# Designing an antibody Fv against a flavohemoprotein globin domain

The target is the globin domain of Xylella fastidiosa flavohemoprotein: SFSPHTITLIKSTVPLLAEHGTTIIEAMYHRLFEDPQIEALFNQANQKNGTQIHALAGAILAYARNIDNPGVLASAIERIAQKHVGYAIHPEHYPHVATALLGAIKKVLGDVATSEVLEAWGEAYWFIANLLKDREA

The starting Fv is: VH: EVQLVQSGAEVKKPGSSVKVSCKASGGSFSRYPTSWVRQAPGQGLEWMGAIFAKFGATNYAQKFQGRVTITADESTSTAYMELSSLRSEDTAVYYCARQSNYIPGLLYWGQGTLVTVSS VL: NFMLTQPHSVSESPGKTVTISCTRSSGKVYYYFFQWYQQRPGSAPTTVIYEDNKRPSGVPDRFSGSIDSSSNSASLTISGLKTEDEADYYCQSDSSSFFGVVFGGGTKLTVL

Folding the sequences together gives this model.
């Protein structure tokens, strides 16, 4: 699991993420969908699952909110894995999603999202991304 | 503060390959992406691609896809850019550059490596 | 893909203020970050502005950056111009791809 320092950094941003979450998700999608190939994949998944794009983003935020709670964390990871299977999103797309999400967090939260905070969020994101990659193997 | 030191100038023949190195000091090499940018004589800056060693992830500009390979050696804090099937149009100064966080932006630049492609 | 458009050249007298524009052809500037690089003849670029309006250590506060949503552009402003500011200036912004970087065409600043 994550170091106490990483947990502290992530938890320090959670109230602002809770308050500004819709704005962050919107910014993330604006950044992500500039690539038409990525947008097409998400539109396909959205047609099949309706609101699953927002559910995945919400699951990632819930994961971060519960970063220090092993029981809830395991449930959040399983939720993300199940939604990922429905999206037809491949491991080659994970860096693009990371860039879109972290950039959106920085753009919306400004100076609160320090380089240490963004690194902590990067670690949390890639932990899940690697678990998903392993399940597809 | 990060310092980036690149390998020396090279003269290459058309059809050959070149591999430029970029050694980082003063920062966590694997925690930040390294980009490669080139500049032909009298021209602007042109992004070639990047590597994020911590996550084993690379991305290449479409123009260079298939000819460029960017790699990293974390044990020596060194990134490499290899460009194959060289043409005279590839004559340029090649720069490595790093950012200090996850945001795409180039905060630290290497000194540049002149690659001249001539027969 | 998007393009970043800069004026080809600008000039101004020492002590005055110059502004160099950088217009993003698609994607609202609000969702992206802008950097500015200075390149003197024969030298590597150096970063003078990152994350829209921040200065690296050692860059004087007469360099400033801003964003204008109505024109979908970023600007580099240099006040109190000095002859040492004569250089090429490049803007840069990010794309949706993994650390994808797009440069503007560059602006030659002449200090008369």
């Amino acid at each position: 699991s994550f170091s106490p320092h990483t947990i502290t950094l992530i938890k320090s941003t959670v109230p602002l993420l809770a308050e500004h979450g819709t704005t962050i998700i919107e910014a993330m999608y604006h950044r992500l969908f500039e690539d038409p190939q990525i947008e097409a994949l998400f539109n396909q998944a959205n047609q099949k699952n309706g609101t699953q794009i927002h559910a995945l983003a919400g699951a990632i935020l819930a994961y971060a909110r519960n970063i220090d709670n092993p029981g809830v964390l395991a449930s959040a990871i399983e939720r993300i894995a199940q939604k990922h299977v429905g999206y037809a999103i491949h491991p080659e797309h994970y860096p693009h999603v990371a860039t879109a999400l972290l950039g959106a967090i920085k753009k919306v939260l400004g100076d609160v999202a320090t380089s240490e905070v963004l690194e902590a969020w990067g670690e949390a994101y890639w932990f899940i991304a690697n678990l998903l990659k392993d399940r597809e193997a | 503060e990060v310092q980036l030191v690149q390998s020396g100038a090279e003269v290459k023949k058309p059809g050959s390959s070149v591999k430029v190195s970029c050694k980082a000091s003063g920062g966590s090499f694997s925690r930040y992406p390294t980009s490669w940018v080139r500049q032909a004589p009298g021209q602007g800056l042109e992004w070639m691609g990047a590597i994020f060693a911590k996550f084993g992830a690379t991305n290449y500009a479409q123009k260079f896809q298939g000819r460029v390979t960017i790699t990293a050696d974390e044990s020596t804090s060194t990134a490499y850019m290899e460009l194959s099937s060289l043409r005279s149009e590839d004559t340029a100064v090649y720069y490595c550059a790093r950012q200090s966080n996850y945001i795409p932006g180039l905060l630290y630049w290497g000194q540049g490596t002149l690659v001249t492609v001539s027969s | 893909n998007f393009m970043l458009t800069q004026p080809h050249s600008v000039s101004e007298s020492p002590g005055k203020t110059v502004t160099i524009s950088c217009t993003r052809s698609s994607g609202k500037v609000y969702y992206y970050f802008f950097q500015w690089y200075q390149q003197r003849p024969g030298s590597a670029p150096t970063t003078v502005i990152y994350e829209d309006n921040k200065r690296p250590s050692g860059v004087p506060d007469r360099f400033s950056g801003s964003i204008d949503s109505s024109s979908n552009s970023a600007s580099l402003t240099i006040s109190g111009l000095k002859t040492e500011d004569e250089a090429d200036y490049y803007c840069q912004s990010d794309s949706s791809s993994f650390f994808g970087v797009v440069f503007g065409g560059g602006t030659k600043l002449t200090v008369l």

The site is mostly helical. The light chain faces the target around Arg31, Glu34, His96, Lys106 and Lys107, while the heavy chain meets Pro95 and the stretch from Leu118 to Trp126. All structures and binding effects here are computed predictions, not laboratory measurements.

Binder residues are marked heavy or light and numbered sequentially along each chain. Unmarked residues belong to the target. Each variant is made from the working design, the best so far.

## The heavy loops and light CDR-L1

Q: Heavy Lys54 forms a salt bridge with Glu123, and heavy Tyr102 rests against Leu118 and Glu119. Does heavy K54R + heavy Y102Q leave predicted binding better or worse?

A: Worse. The arginine only grazes Glu123, and the glutamine lies against Ser115. Losing the aromatic packing may be the cost, though the changes are not separated.

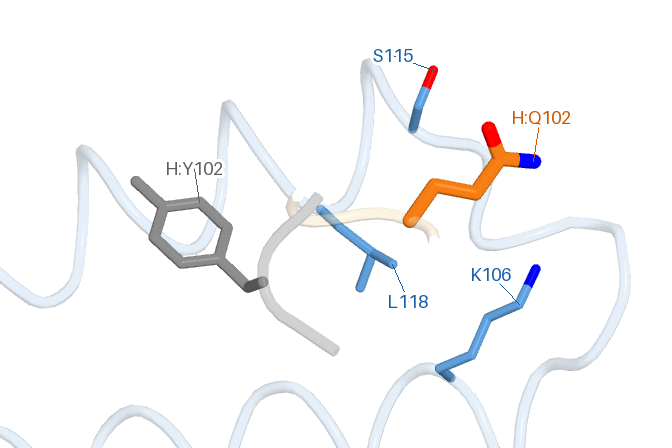
Heavy Y102Q near Lys106, Ser115 and Leu118, with the old binder overlaid on the new pose, the old side chain gray, the new orange and target residues blue. Dashes in these pictures mark polar contacts in a single prediction; some don't hold up in repeat predictions, and the text doesn't count them.

Q: Heavy Pro104 has no stable contact, and light Val29 brushes Lys107. Is heavy P104L + light V29Q tolerated without loss of predicted affinity?

A: Yes, with affinity about unchanged. The leucine skims Thr99 and the glutamine Lys107, probably too lightly to matter. Neither is kept.

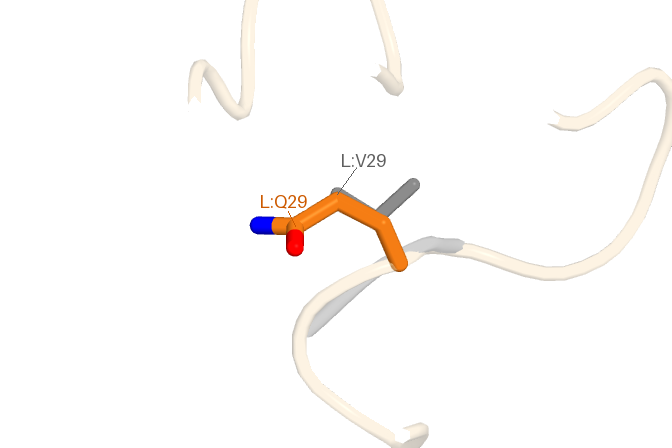
Light V29Q, with no target residue near enough to draw.

## Around target Arg31 and Lys106

Q: Light Tyr31 lies against Ala27 and His30 and makes a backbone hydrogen bond to Arg31, which forms a salt bridge with light Asp94. Does light Y31L + light D94Y weaken or strengthen modelled binding?

A: It weakens it greatly. The binder cannot be placed reliably, so its new contacts are unknown. Removing an aromatic ring while replacing Arg31's charge partner with a bulky group plausibly disrupts this patch.

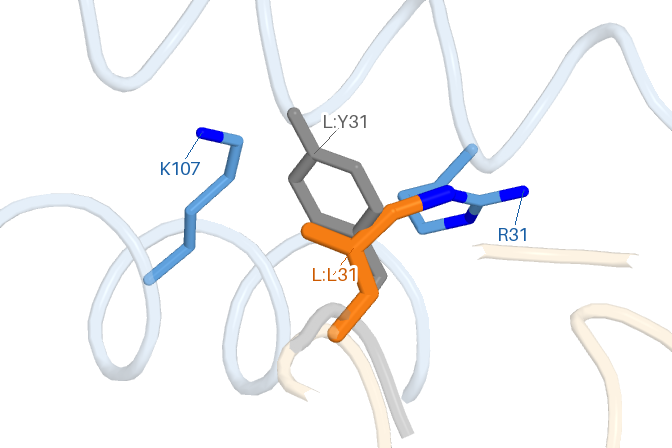
Light Y31L near Arg31 and Lys107, with the old binder overlaid on the new pose.

Q: Light Asp94 pairs with Arg31, and light Ser96 touches Leu32. Would light D94Q + light S96V be expected to outcompete the working design?

A: No, it is predicted to lose. The glutamine hydrogen-bonds to Arg31, and the valine meets Glu34 and Asp35. A neutral amide may replace the salt bridge poorly, and valine offers those acids no polar partner.

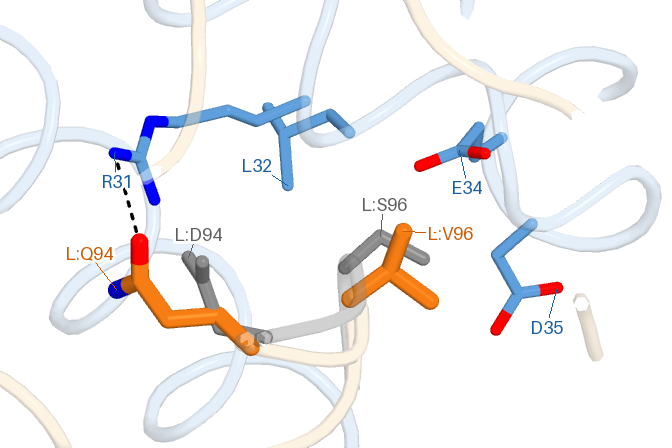
Light D94Q + light S96V with Arg31, Leu32, Glu34 and Asp35.

Q: Heavy Ile103 grazes Gly103, and light Glu51 forms a salt bridge with Lys106. Is predicted binding better after heavy I103E + light E51D, or not?

A: Not better, but about level, so the starting design stays. Both new acids pair with Lys106, and heavy Glu103 hydrogen-bonds to Ser115. The cost of stripping water from an added charge may cancel these gains.

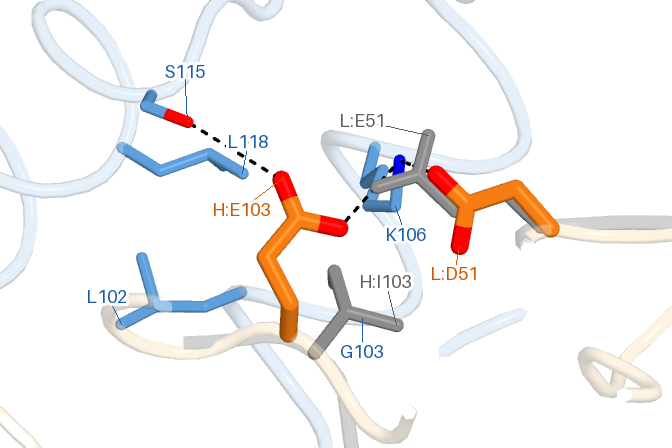
Heavy I103E + light E51D with Leu102, Gly103, Lys106, Ser115 and Leu118.

## Around target Glu34 and Trp126

Q: Heavy Lys54 pairs with Glu123. Light Tyr32 leans on Arg31, hydrogen-bonds to Glu34 and the His30 backbone, and bonds through its own backbone to Lys107. In your view, should heavy K54R + light Y32F make the modelled binder stick better?

A: Yes, predicted binding improves, and this becomes the working design. The arginine now bridges both Glu119 and Glu123. The phenylalanine sits against Arg31 and Glu34 and retains the backbone bond. Either the broader charge pairing or the more hydrophobic ring could be responsible.

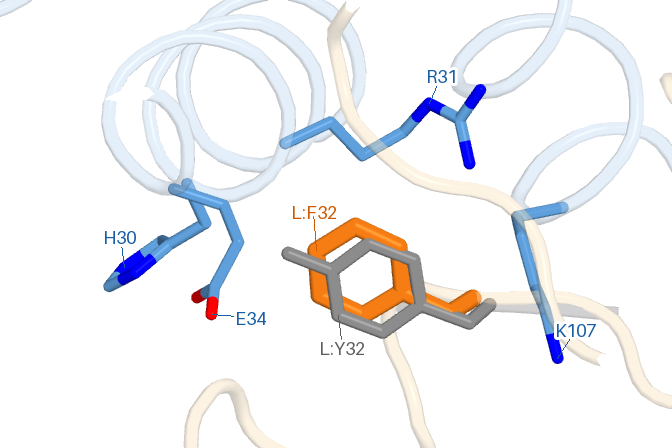
Light Y32F with His30, Arg31, Glu34 and Lys107.

Q: Heavy Phe55 rests on Trp126, and light Ser26 hydrogen-bonds to Glu34. Does heavy F55I + light S26I leave predicted binding better or worse?

A: Neither; it looks about equal, and the variant is set aside. Heavy Ile55 still meets Trp126, while light Ile26 contacts Asp35 and Pro36, perhaps offsetting the lost hydrogen bond.

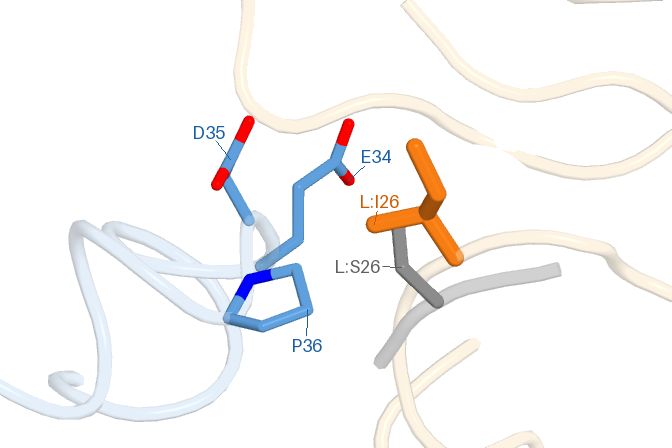
Light S26I with Glu34, Asp35 and Pro36.

Q: Heavy Phe55 contacts Trp126, and light Phe99 just reaches Thr99. Is heavy F55H + light F99Y tolerated without loss of computed affinity?

A: Yes, with little difference, and neither change is kept. Both new rings retain the same partners, suggesting that these positions accept some polarity.

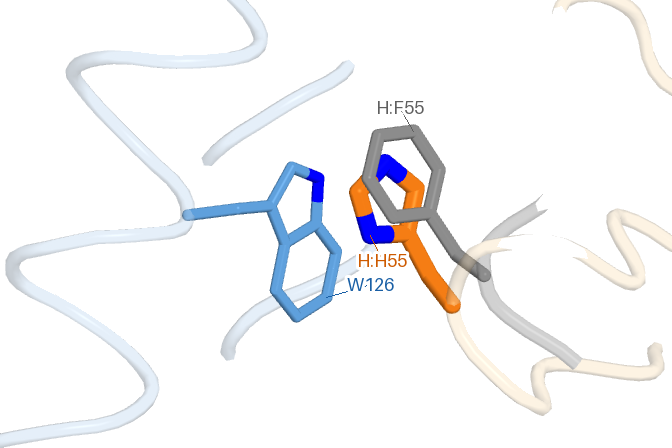
Heavy F55H beside Trp126.

Q: Heavy Asn59 has no lasting contact. Light Phe32 lies against Arg31 and Glu34, with its backbone bonded to Lys107. Does heavy N59Y + light F32K weaken or strengthen predicted binding?

A: It weakens it. The tyrosine hydrogen-bonds to the Glu92 backbone, and the lysine forms a salt bridge with Glu34. These gains may be outweighed by losing the ring against Arg31, the heavy Arg54 bridge to Glu123, and heavy Tyr102's packing.

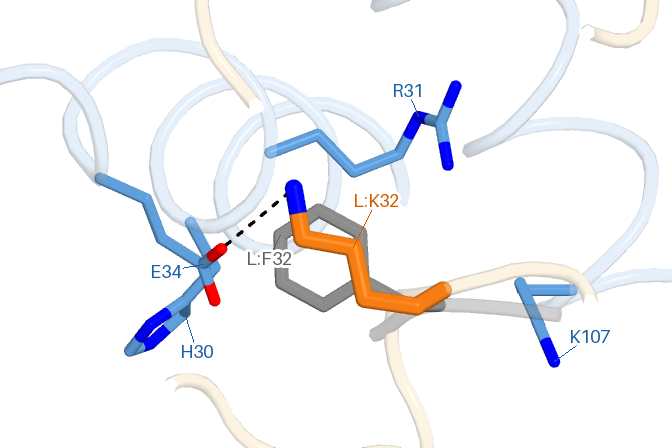
Light F32K with His30, Arg31, Glu34 and Lys107.

Q: Heavy Phe55 touches Trp126, and light Tyr30 makes a backbone hydrogen bond to Lys107. Would heavy F55Y + light Y30R be expected to outcompete the working design?

A: Plausibly, by a slight predicted margin, and both changes carry forward. The new tyrosine stays on Trp126, while the arginine only brushes Lys107. These contacts do not explain the gain.

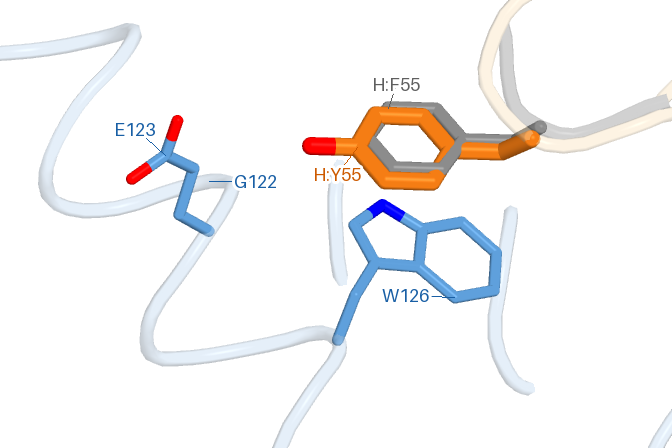
Heavy F55Y with Gly122, Glu123 and Trp126.

## Heavy CDR-H3 and its surroundings

Q: Heavy Pro33 makes no stable contact, and heavy Ile103 now sits against Lys106 and Leu118. Is predicted binding better after heavy P33A + heavy I103L, or not?

A: Better, and both join the working design. The alanine has no steady partner, and the leucine keeps the same two. Elsewhere, heavy Ala57 regains contact with Pro95, and light Ser96 hydrogen-bonds to the Arg31 and Leu32 backbones. Either change might let the Fv settle more snugly.

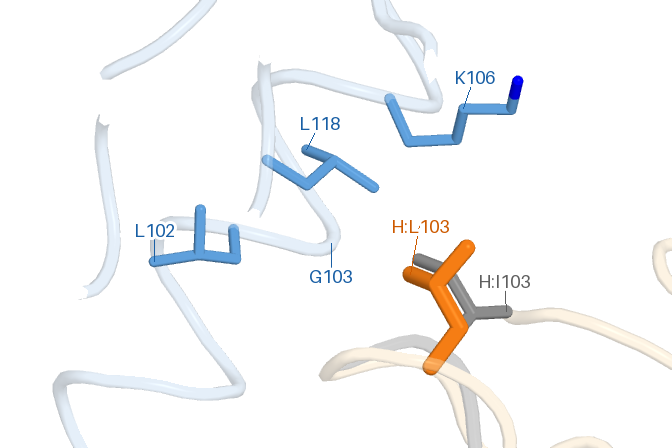
Heavy I103L with Leu102, Gly103, Lys106 and Leu118.

Q: Heavy Asn101 hydrogen-bonds to Glu119 and the Ser115 backbone, while light Ser97 skims Ile38, His96 and Thr99. Would you expect heavy N101S + light S97G to make the binder stick better?

A: No, predicted binding stays roughly where it is, and the working design stands. The new serine touches Glu119, and the glycine keeps the same faint contacts. A new hydrogen bond from heavy Tyr32 to Glu119 may help offset those lost.

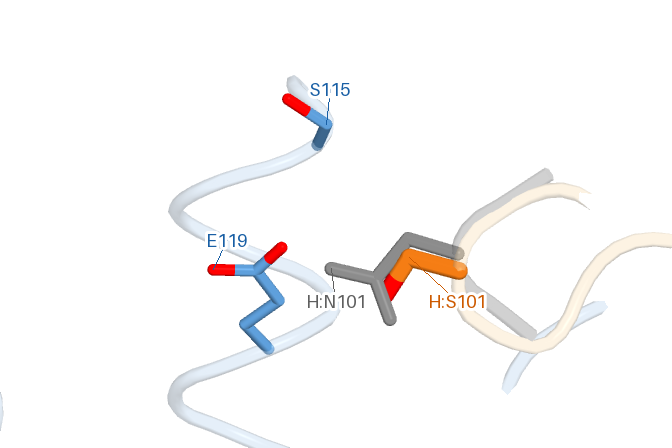
Heavy N101S with Ser115 and Glu119.

Q: Heavy Tyr55 lies on Trp126, and light Ser26 hydrogen-bonds to Glu34. Does heavy Y55M + light S26K leave modelled binding better or worse?

A: Neither; it is about equal, so the changes are dropped. The methionine maintains the Trp126 contact, which apparently needs no ring, and the lysine scarcely reaches Glu34.

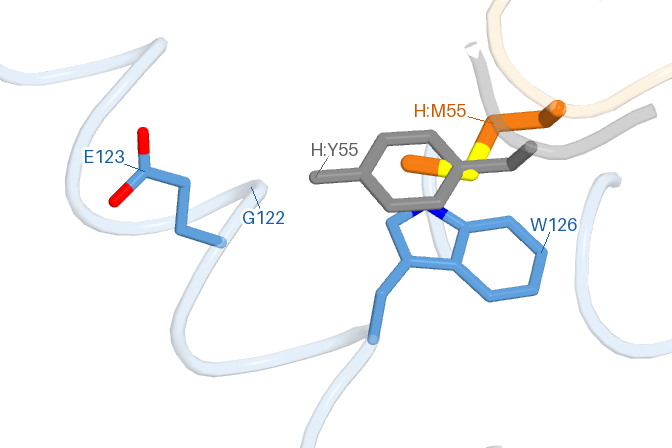
Heavy Y55M with Gly122, Glu123 and Trp126.

Q: Heavy Leu103 contacts Lys106 and Leu118, and light Arg30 grazes Lys107. Is heavy L103I + light R30E tolerated without loss of predicted affinity?

A: No, predicted affinity falls. Both positions keep their partners, but heavy Arg54 loses its bridge to Glu119, and hydrogen bonds from heavy Tyr102 to Trp126 and light Ser96 to Arg31 disappear. Isoleucine's branching may shift the fit, although the charge reversal could also contribute.

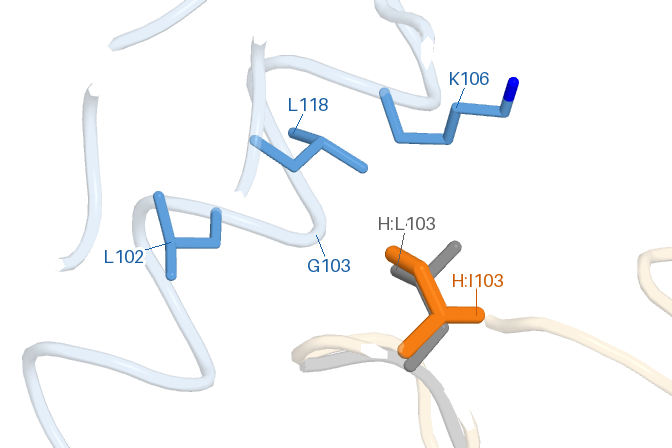
Heavy L103I with Leu102, Gly103, Lys106 and Leu118.

## The whole interface

The best design carries heavy P33A + K54R + F55Y + I103L and light Y30R + Y32F. It is predicted to bind far better than the start, with a confidently modelled interface.

Its sequence is: VH: EVQLVQSGAEVKKPGSSVKVSCKASGGSFSRYATSWVRQAPGQGLEWMGAIFARYGATNYAQKFQGRVTITADESTSTAYMELSSLRSEDTAVYYCARQSNYLPGLLYWGQGTLVTVSS VL: NFMLTQPHSVSESPGKTVTISCTRSSGKVRYFFFQWYQQRPGSAPTTVIYEDNKRPSGVPDRFSGSIDSSSNSASLTISGLKTEDEADYYCQSDSSSFFGVVFGGGTKLTVL

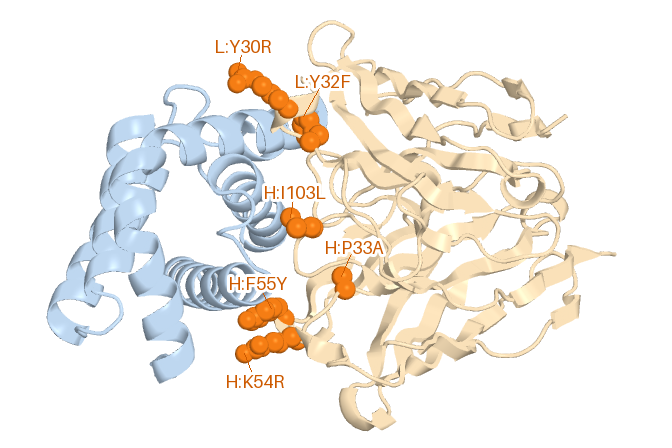
The final complex, with the target pale blue, the binder pale orange and side chains that differ from the start as orange spheres.

The predictions favor matched charges across this site. Heavy Arg31 and heavy Arg54 serve the Glu119 and Glu123 patch, light Asp94 meets Arg31, and light Glu51 and light Asp52 meet Lys106 and Lys107.

They also favor aromatic packing at light 31, 32, 33 and 98 and heavy 102, along with leucine at heavy 103 in company with alanine at heavy 33. Heavy 55 appears to accept varied side chains that reach Trp126.

Because the changes come in pairs, individual blame is uncertain. Still, the predictions argue against removing the rings at light 31, light 32 or heavy 102, neutralizing light Asp94, or combining heavy Ile103 with light Glu30.